The starting design was a nanobody modelled against an MmcQ/YjbR family DNA-binding protein from Streptosporangium, with its CDR loops lying across a largely helical face.

Target sequence: MAVVDDVRALGIELERSYHAYVRGRLKFRVGQIVYAAFSVDESVMGFAFPKEERAALVVGDPRKFQMPAASELRFNWVHADLALLEPAEAREFVVDAWRMVVPNKLSRAYDLAHPDGPG

Starting nanobody: EVQLVESGGGLVRAGGSLRLSCAASLRNSTIVIMGMGWFRQDPGKEREFVAAIRIFGSRTSYPDSVKGRFTISKDNARNAVYLQMNNLKPEDTAVYYCAVSTIYTSRRESFAYWGQGTQVTVSS

Predicted complex (target, then binder):
Amino acid sequence: MAVVDDVRALGIELERSYHAYVRGRLKFRVGQIVYAAFSVDESVMGFAFPKEERAALVVGDPRKFQMPAASELRFNWVHADLALLEPAEAREFVVDAWRMVVPNKLSRAYDLAHPDGPG
Amino acid sequence: EVQLVESGGGLVRAGGSLRLSCAASLRNSTIVIMGMGWFRQDPGKEREFVAAIRIFGSRTSYPDSVKGRFTISKDNARNAVYLQMNNLKPEDTAVYYCAVSTIYTSRRESFAYWGQGTQVTVSS
Repeated sequence: MAVVDDVRALGIELERSYHAYVRGRLKFRVGQIVYAAFSVDESVMGFAFPKEERAALVVGDPRKFQMPAASELRFNWVHADLALLEPAEAREFVVDAWRMVVPNKLSRAYDLAHPDGPG
Repeated sequence: EVQLVESGGGLVRAGGSLRLSCAASLRNSTIVIMGMGWFRQDPGKEREFVAAIRIFGSRTSYPDSVKGRFTISKDNARNAVYLQMNNLKPEDTAVYYCAVSTIYTSRRESFAYWGQGTQVTVSS
């Protein structure tokens, strides 16, 4: 079962990625774009995810995945309960969220350096 | 609880093409399919990874032995995956298995549900 510490290092290690804290909530950013964010108690991860596919993910497992708030529906964004993810899953979601906010060149460079994924 | 039905196998001459199809059926199941792929095996040999695709997103994966010749694609509405095999060689002869992962990961070990297989035979 995943916790924020399973993905915290990725928020620094991924190219151009850094941590930010806004009102006590951890966020992973590239430039000014937030691609992952955590609730104050760190139990919920919001992350960049294609909005065209989001409903299917949530309907498939609504305990694990949730639609974002109404004000967030226009963005490529979805929520997950970290405790219901495997650590490897949480890391994959973070890397894929990061891919959405960097050029394809960086995404491909990551794949060359990590042929088995983020671990 | 997950049933996979492969089709499209057969006999083809070297240099030819085949298109394999696989549809997943989720009878009495609450699992979410996260990835689909193809593996192949000759009798007496270890199973070889051939291709994988994520159901969410469009990321694909291939070994060097088929890269550039084989293309995996998906139809999410049908829970289906396809393998277009071009420029087939006799060494591509094998039973081809469709496989499904329910975990959002790149790891090949995550594939846990398997079809019965379809024979592909490539003659000289």

All structures and binding effects described here were predicted by computation, not measured. Numbering is sequential along each chain and follows no antibody scheme.

Val32 and Met34 in CDR1 and Phe56 in CDR2 covered a nonpolar patch formed by target Phe49, Ala56, Leu57, Gly60 and Phe65. Arg54 in CDR2 and residues 103 to 106 in CDR3 faced an acidic helix bearing target Glu89, Glu92 and Asp96, with the binder's Tyr104 also reaching target Phe93. Each variant was compared with the working design, meaning the best one up to that point.

The first variant, p.Phe56Leu, replaced the CDR2 ring that rested on target Phe49, Ala56 and Leu57. It ranked lower. Leucine still reached Phe49 and Leu57 but missed Ala56, and a new contact between the binder's Arg107 and target Ala88 did not compensate. The smaller side chain probably covered the patch less well.

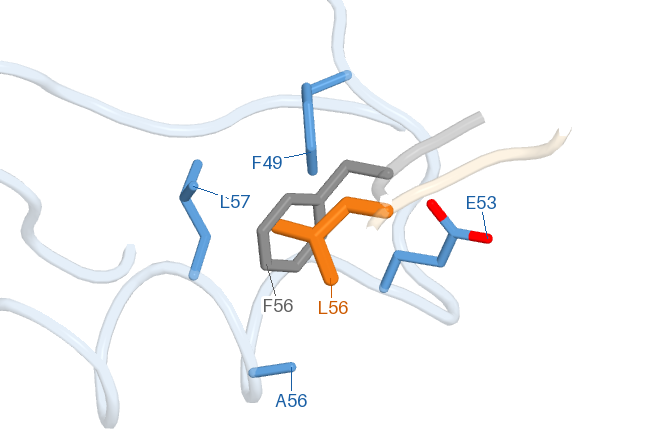
p.Phe56Leu beside target Phe49, Glu53, Ala56 and Leu57, with the old side chain gray, the new one orange and target residues blue. Here and below, any dashes link polar atoms that lie close in one sampled model; the text goes by what most predictions agree on, which may be fewer bonds.

In p.Arg54Thr, the mutated CDR2 residue had formed salt bridges with target Glu92 and Asp96. Predicted affinity was far lower, and the model could not place the nanobody reliably. Threonine is short and neutral, so the likely cause was the loss of a positive charge that could reach those carboxylates.

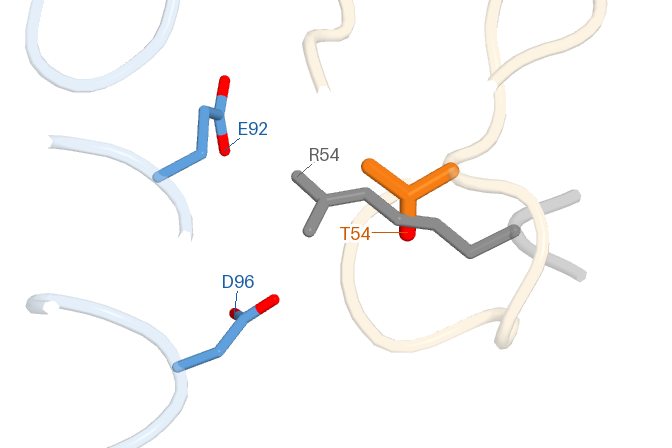
p.Arg54Thr with target Glu92 and Asp96.

Next, p.Phe56Val returned to the ring lying against target Phe49, Ala56 and Leu57. This variant ranked worse. Valine touched Phe49 and Glu53 but neither Ala56 nor Leu57, again suggesting that a small aliphatic group could not span the patch.

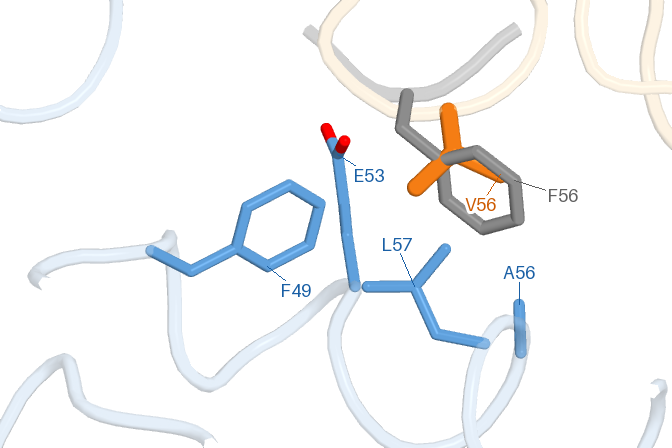
p.Phe56Val near target Phe49, Glu53, Ala56 and Leu57.

p.Phe56Tyr + p.Arg59Leu + p.Thr105Gln changed that ring and two other binder residues. Arg59 in CDR2 had paired with target Asp111 while lying against the like-charged target Arg99, and Thr105 in CDR3 had touched target Glu92. The combination was predicted to impair binding severely. No trustworthy pose emerged, so the loss could not be traced to any one mutation.

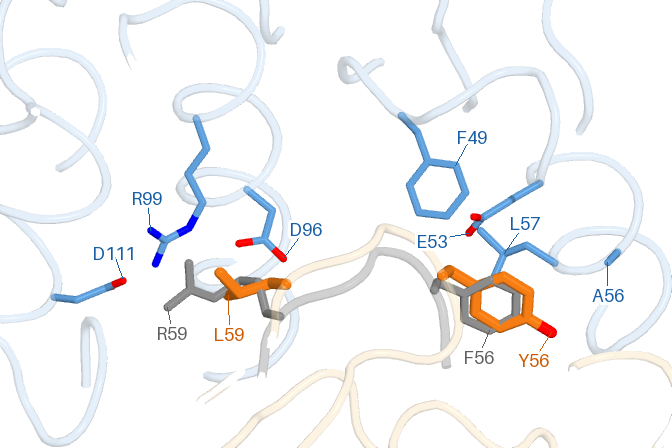
p.Phe56Tyr and p.Arg59Leu among target Phe49, Leu57, Arg99 and Asp111.

In p.Arg59Leu + p.Ile103Val + p.Arg107Ser, the same CDR2 arginine was replaced along with two CDR3 residues. Ile103 had rested on target Glu89, and Arg107 had hydrogen-bonded to the backbone of target Gly119, close to target Arg91. The variant ranked far lower and its placement was uncertain. Removing two arginines may have weakened attraction to an acidic surface, though the valine's share was unknown.

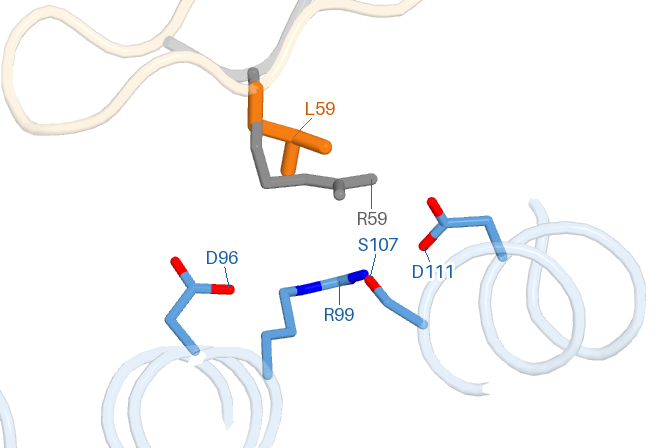
p.Arg59Leu with target Asp96, Arg99, Ser107 and Asp111.

p.Thr102Asn altered a CDR3 residue that only grazed target Glu89. It ranked much worse, with no dependable binding geometry. So faint a contact did not explain the result, and perhaps the β-branched threonine had helped shape the loop.

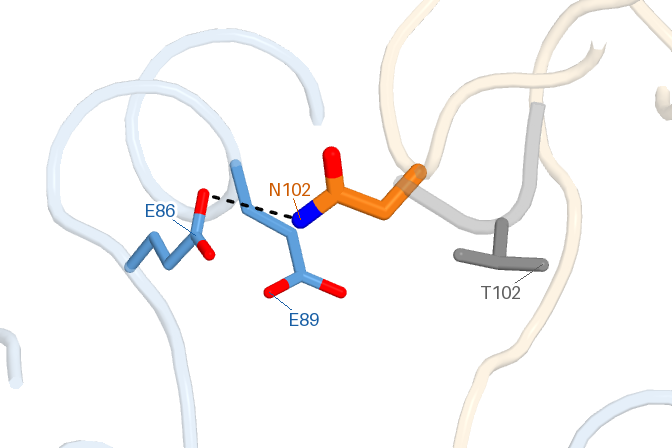
p.Thr102Asn near target Glu86 and Glu89.

The mutations in p.Arg54Lys + p.Thr105Ser + p.Ser106Thr all bordered target Glu92. Arg54 had bridged it and target Asp96, Thr105 had leaned on it, and Ser106 had hydrogen-bonded to it through backbone and side chain. The variant ranked higher and became the working design. Lys54 kept the salt bridges and also lay against Glu92, while Ser105 gained a hydrogen bond to it. Thr106 only brushed it, and the binder's Arg107 lost its bond to target Gly119. A closer fit around Glu92 was a plausible reason, but no mutation could be credited individually.

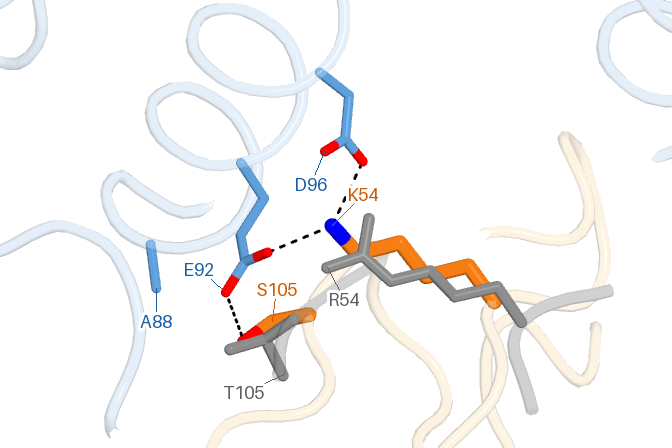
p.Arg54Lys and p.Thr105Ser with target Ala88, Glu92 and Asp96.

On this background came p.Phe56Leu + p.Ile103Tyr + p.Arg107His. Here Phe56 had contacted target Ala56 and Leu57, Ile103 target Glu86 and Glu89, and Arg107 the backbone of target Asp116 through a hydrogen bond. Predicted affinity was much lower. Leu56 traded Ala56 for target Phe49, Tyr103 kept only Glu89, and His107 touched Asp116 without the bond. Despite small gains by the binder's Tyr104 and Thr106, these losses may have added to the cost already seen for leucine alone.

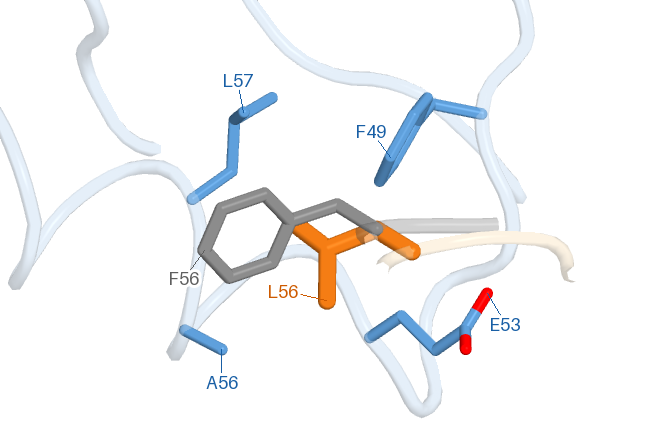
p.Phe56Leu with target Phe49, Glu53, Ala56 and Leu57.

p.Arg59Ser + p.Ser105Arg + p.Thr106Val replaced an arginine now paired with target Asp96 beside Arg99, a serine bonded to target Glu92, and a threonine skimming that glutamate. It ranked far worse and gave no convincing pose. A lost salt bridge or crowding at binder position 105 could have been responsible.

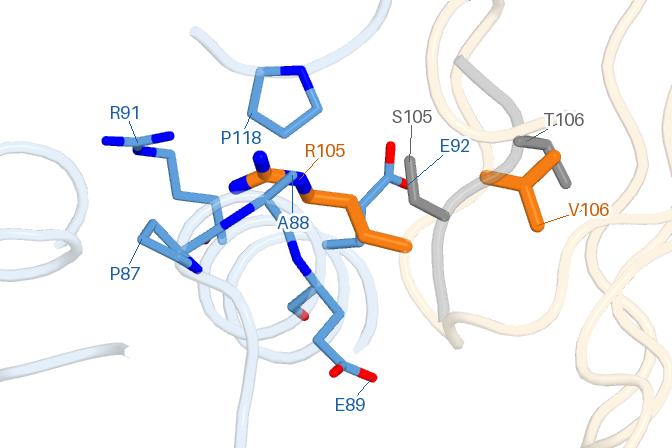
p.Ser105Arg and p.Thr106Val laid onto the earlier design's pose, near target Ala88, Glu89, Arg91 and Glu92.

With p.Phe56Tyr + p.Arg59Ser + p.Arg107Glu, the starting contacts were the ring's with target Ala56 and Leu57, Arg59's salt bridge to target Asp96, and Arg107's bond to target Asp116. The set was predicted to impair binding. Tyr56 kept the ring's contacts and added target Phe49, Ser59 hydrogen-bonded to Asp96, and Glu107 touched target Gly119 but sat near the like-charged Glu92. The shift toward negative charge seemed a likelier cause than the tyrosine.

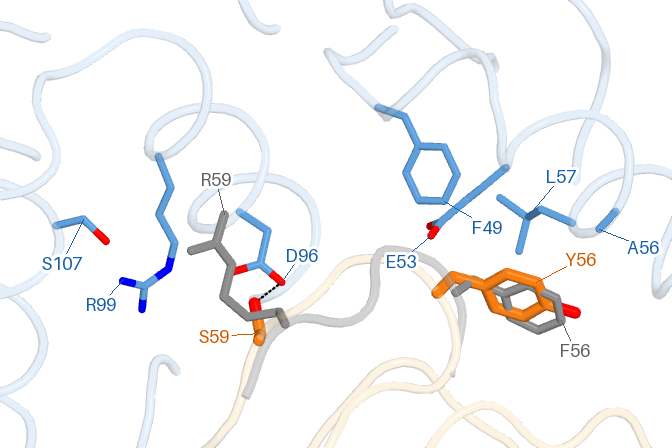
p.Phe56Tyr and p.Arg59Ser with target Phe49, Leu57, Asp96 and Arg99.

p.Ile103Arg put a positive residue where isoleucine had lain against target Glu86 and Glu89. The variant ranked lower. Arginine touched only Glu86 and formed no salt bridge, although the neighbouring Tyr104 picked up contact with Glu89. Nearby acids were apparently not enough to make a charge useful, and compact nonpolar packing probably mattered more.

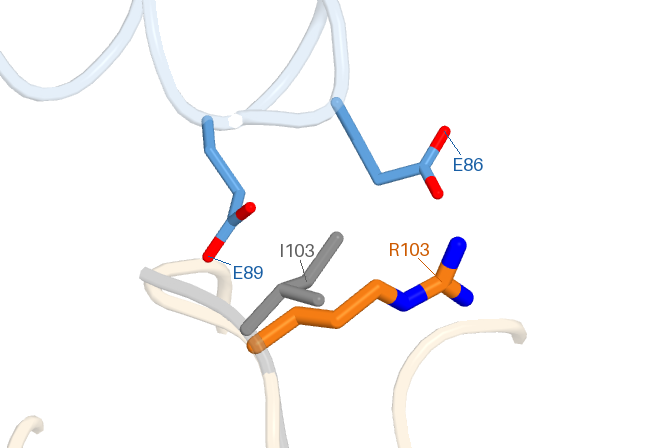
p.Ile103Arg beside target Glu86 and Glu89.

Then came p.Arg59Leu + p.Tyr104His + p.Thr106His. Arg59 had paired with target Asp96, and Thr106 had grazed target Glu92. Tyr104 had lain across target Glu92, Phe93 and Asp96, hydrogen-bonding to Asp96 and, through its backbone, to target Glu89. Predicted affinity fell sharply. Leu59 retained only contact with target Arg99, His104 kept the hydrogen bonds but no longer packed against Asp96, and His106 made a backbone bond to Glu92. The missing salt bridge and smaller ring may both have contributed.

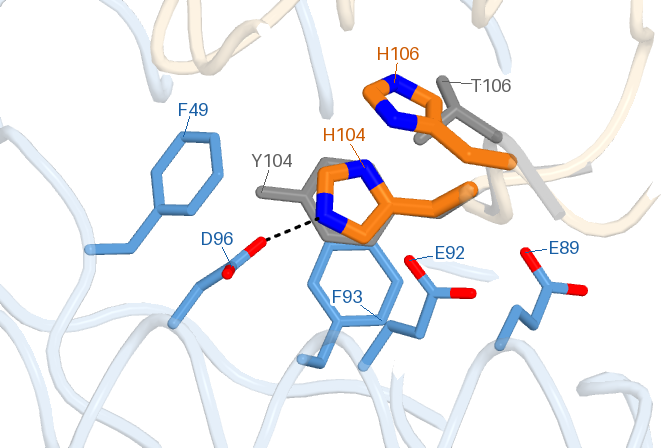
p.Tyr104His and p.Thr106His with target Glu89, Glu92, Phe93 and Asp96.

p.Gly57Ile added a side chain at a CDR2 position whose backbone had hydrogen-bonded to target Glu53. It was predicted to improve binding and was carried forward. Isoleucine nestled against target Phe49, Pro50 and Asp96. Filling this space with a nonpolar group evidently outweighed losing both the backbone bond and the bond from the binder's Ser105 to target Glu92.

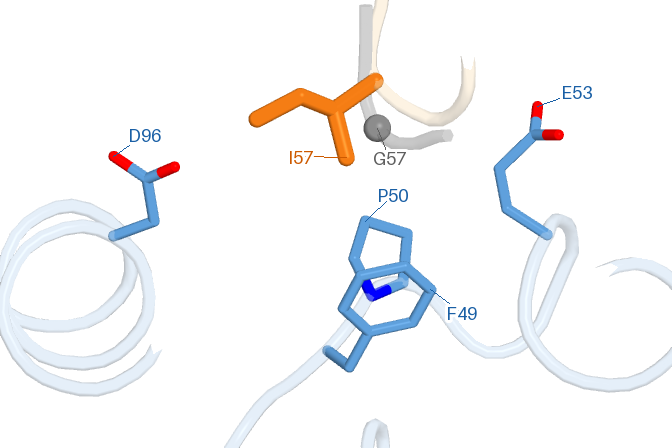
p.Gly57Ile among target Phe49, Pro50, Glu53 and Asp96.

In the updated working design, p.Phe56Trp + p.Arg59Trp + p.Ser105Asn replaced the ring on target Ala56 and Leu57, an arginine again paired with target Asp111, and a serine just touching target Glu92. The result ranked far lower. Trp56 added target Phe49, which the binder's Ile57 lost. Trp59 contacted target Arg99, Asp111 and Gly119, with a hydrogen bond replacing the salt bridge, and Asn105 brushed target Ala88 and Glu92. The binder's framework residues Phe39 and Phe49 also met target Pro118. These extra contacts did not explain the drop, though the bulky rings may have disturbed the fit.

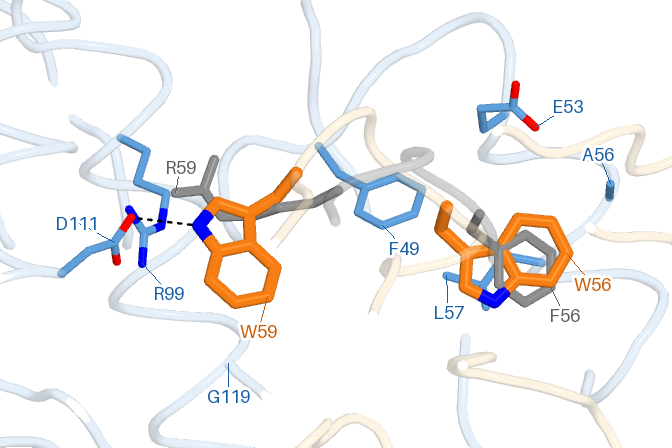
p.Phe56Trp and p.Arg59Trp with target Phe49, Leu57, Arg99, Asp111 and Gly119.

p.Phe56Gln + p.Tyr104His + p.Arg107Thr changed the ring on target Ala56 and Leu57, the tyrosine spanning the acidic helix, and the arginine bonded to target Asp116. It ranked worse. Gln56 reached only Leu57, His104 again kept its hydrogen bonds while losing packing against target Asp96, and Thr107 only skimmed target Glu92 and Asp116. Contact thinned at every site, so the cost may have been shared.

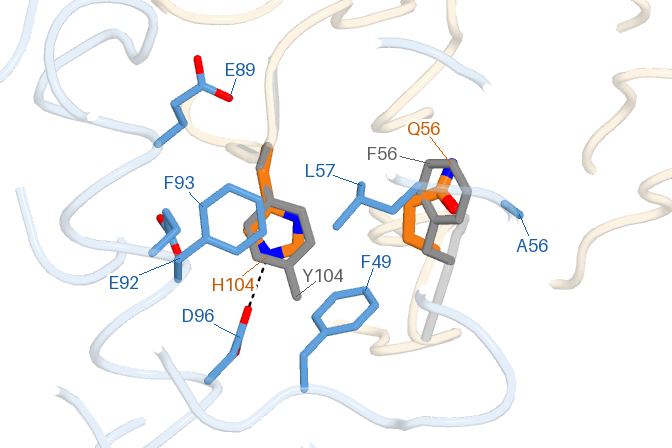
p.Tyr104His and p.Phe56Gln with target Ala56, Leu57, Glu92, Phe93 and Asp96.

p.Thr30Leu concerned a CDR1 residue in slight contact with target Gly60. Predicted affinity was essentially unchanged, and the mutation was not kept. Leucine made no consistent contact with the target, as might be expected at the edge of an interface.

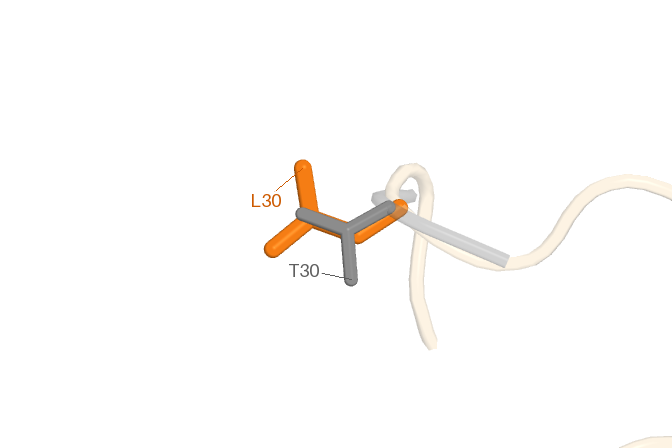
p.Thr30Leu, with no target residue close enough to be drawn.

The best design overall carried p.Arg54Lys + p.Gly57Ile + p.Thr105Ser + p.Ser106Thr. It ranked far higher than the starting nanobody, and its interface was predicted with confidence.

Final nanobody: EVQLVESGGGLVRAGGSLRLSCAASLRNSTIVIMGMGWFRQDPGKEREFVAAIKIFISRTSYPDSVKGRFTISKDNARNAVYLQMNNLKPEDTAVYYCAVSTIYSTRRESFAYWGQGTQVTVSS

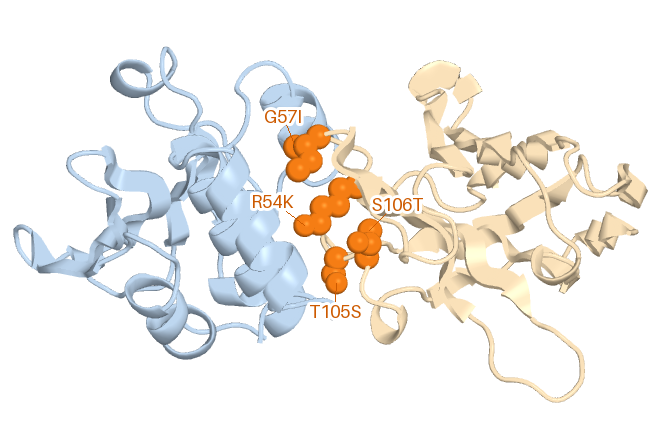
The whole final complex, with the target pale blue, the binder pale orange and the side chains that differ from the start as orange spheres.

For this target, the predictions favored charge pairing on the acidic helix alongside close packing on the neighbouring nonpolar patch. Binder position 54 needed a long, positive side chain for target Glu92 and Asp96. Position 56 did best with phenylalanine over target Ala56 and Leu57, and position 57 with isoleucine against target Phe49 and Pro50. In CDR3, the preferred residues were Thr102, Ile103 and Tyr104, the last spanning target Glu92 to Asp96, followed by small hydroxyl-bearing residues at 105 and 106. The binder's Val32 and Met34 also contacted the patch but were never varied.

The predictions argued against small aliphatic residues at binder position 56, a short neutral one at 54, asparagine at 102 and arginine at 103. Every variant that replaced the binder's Arg59, Tyr104 or Arg107 also ranked lower, but always with other mutations present, so the case for keeping those residues was less direct.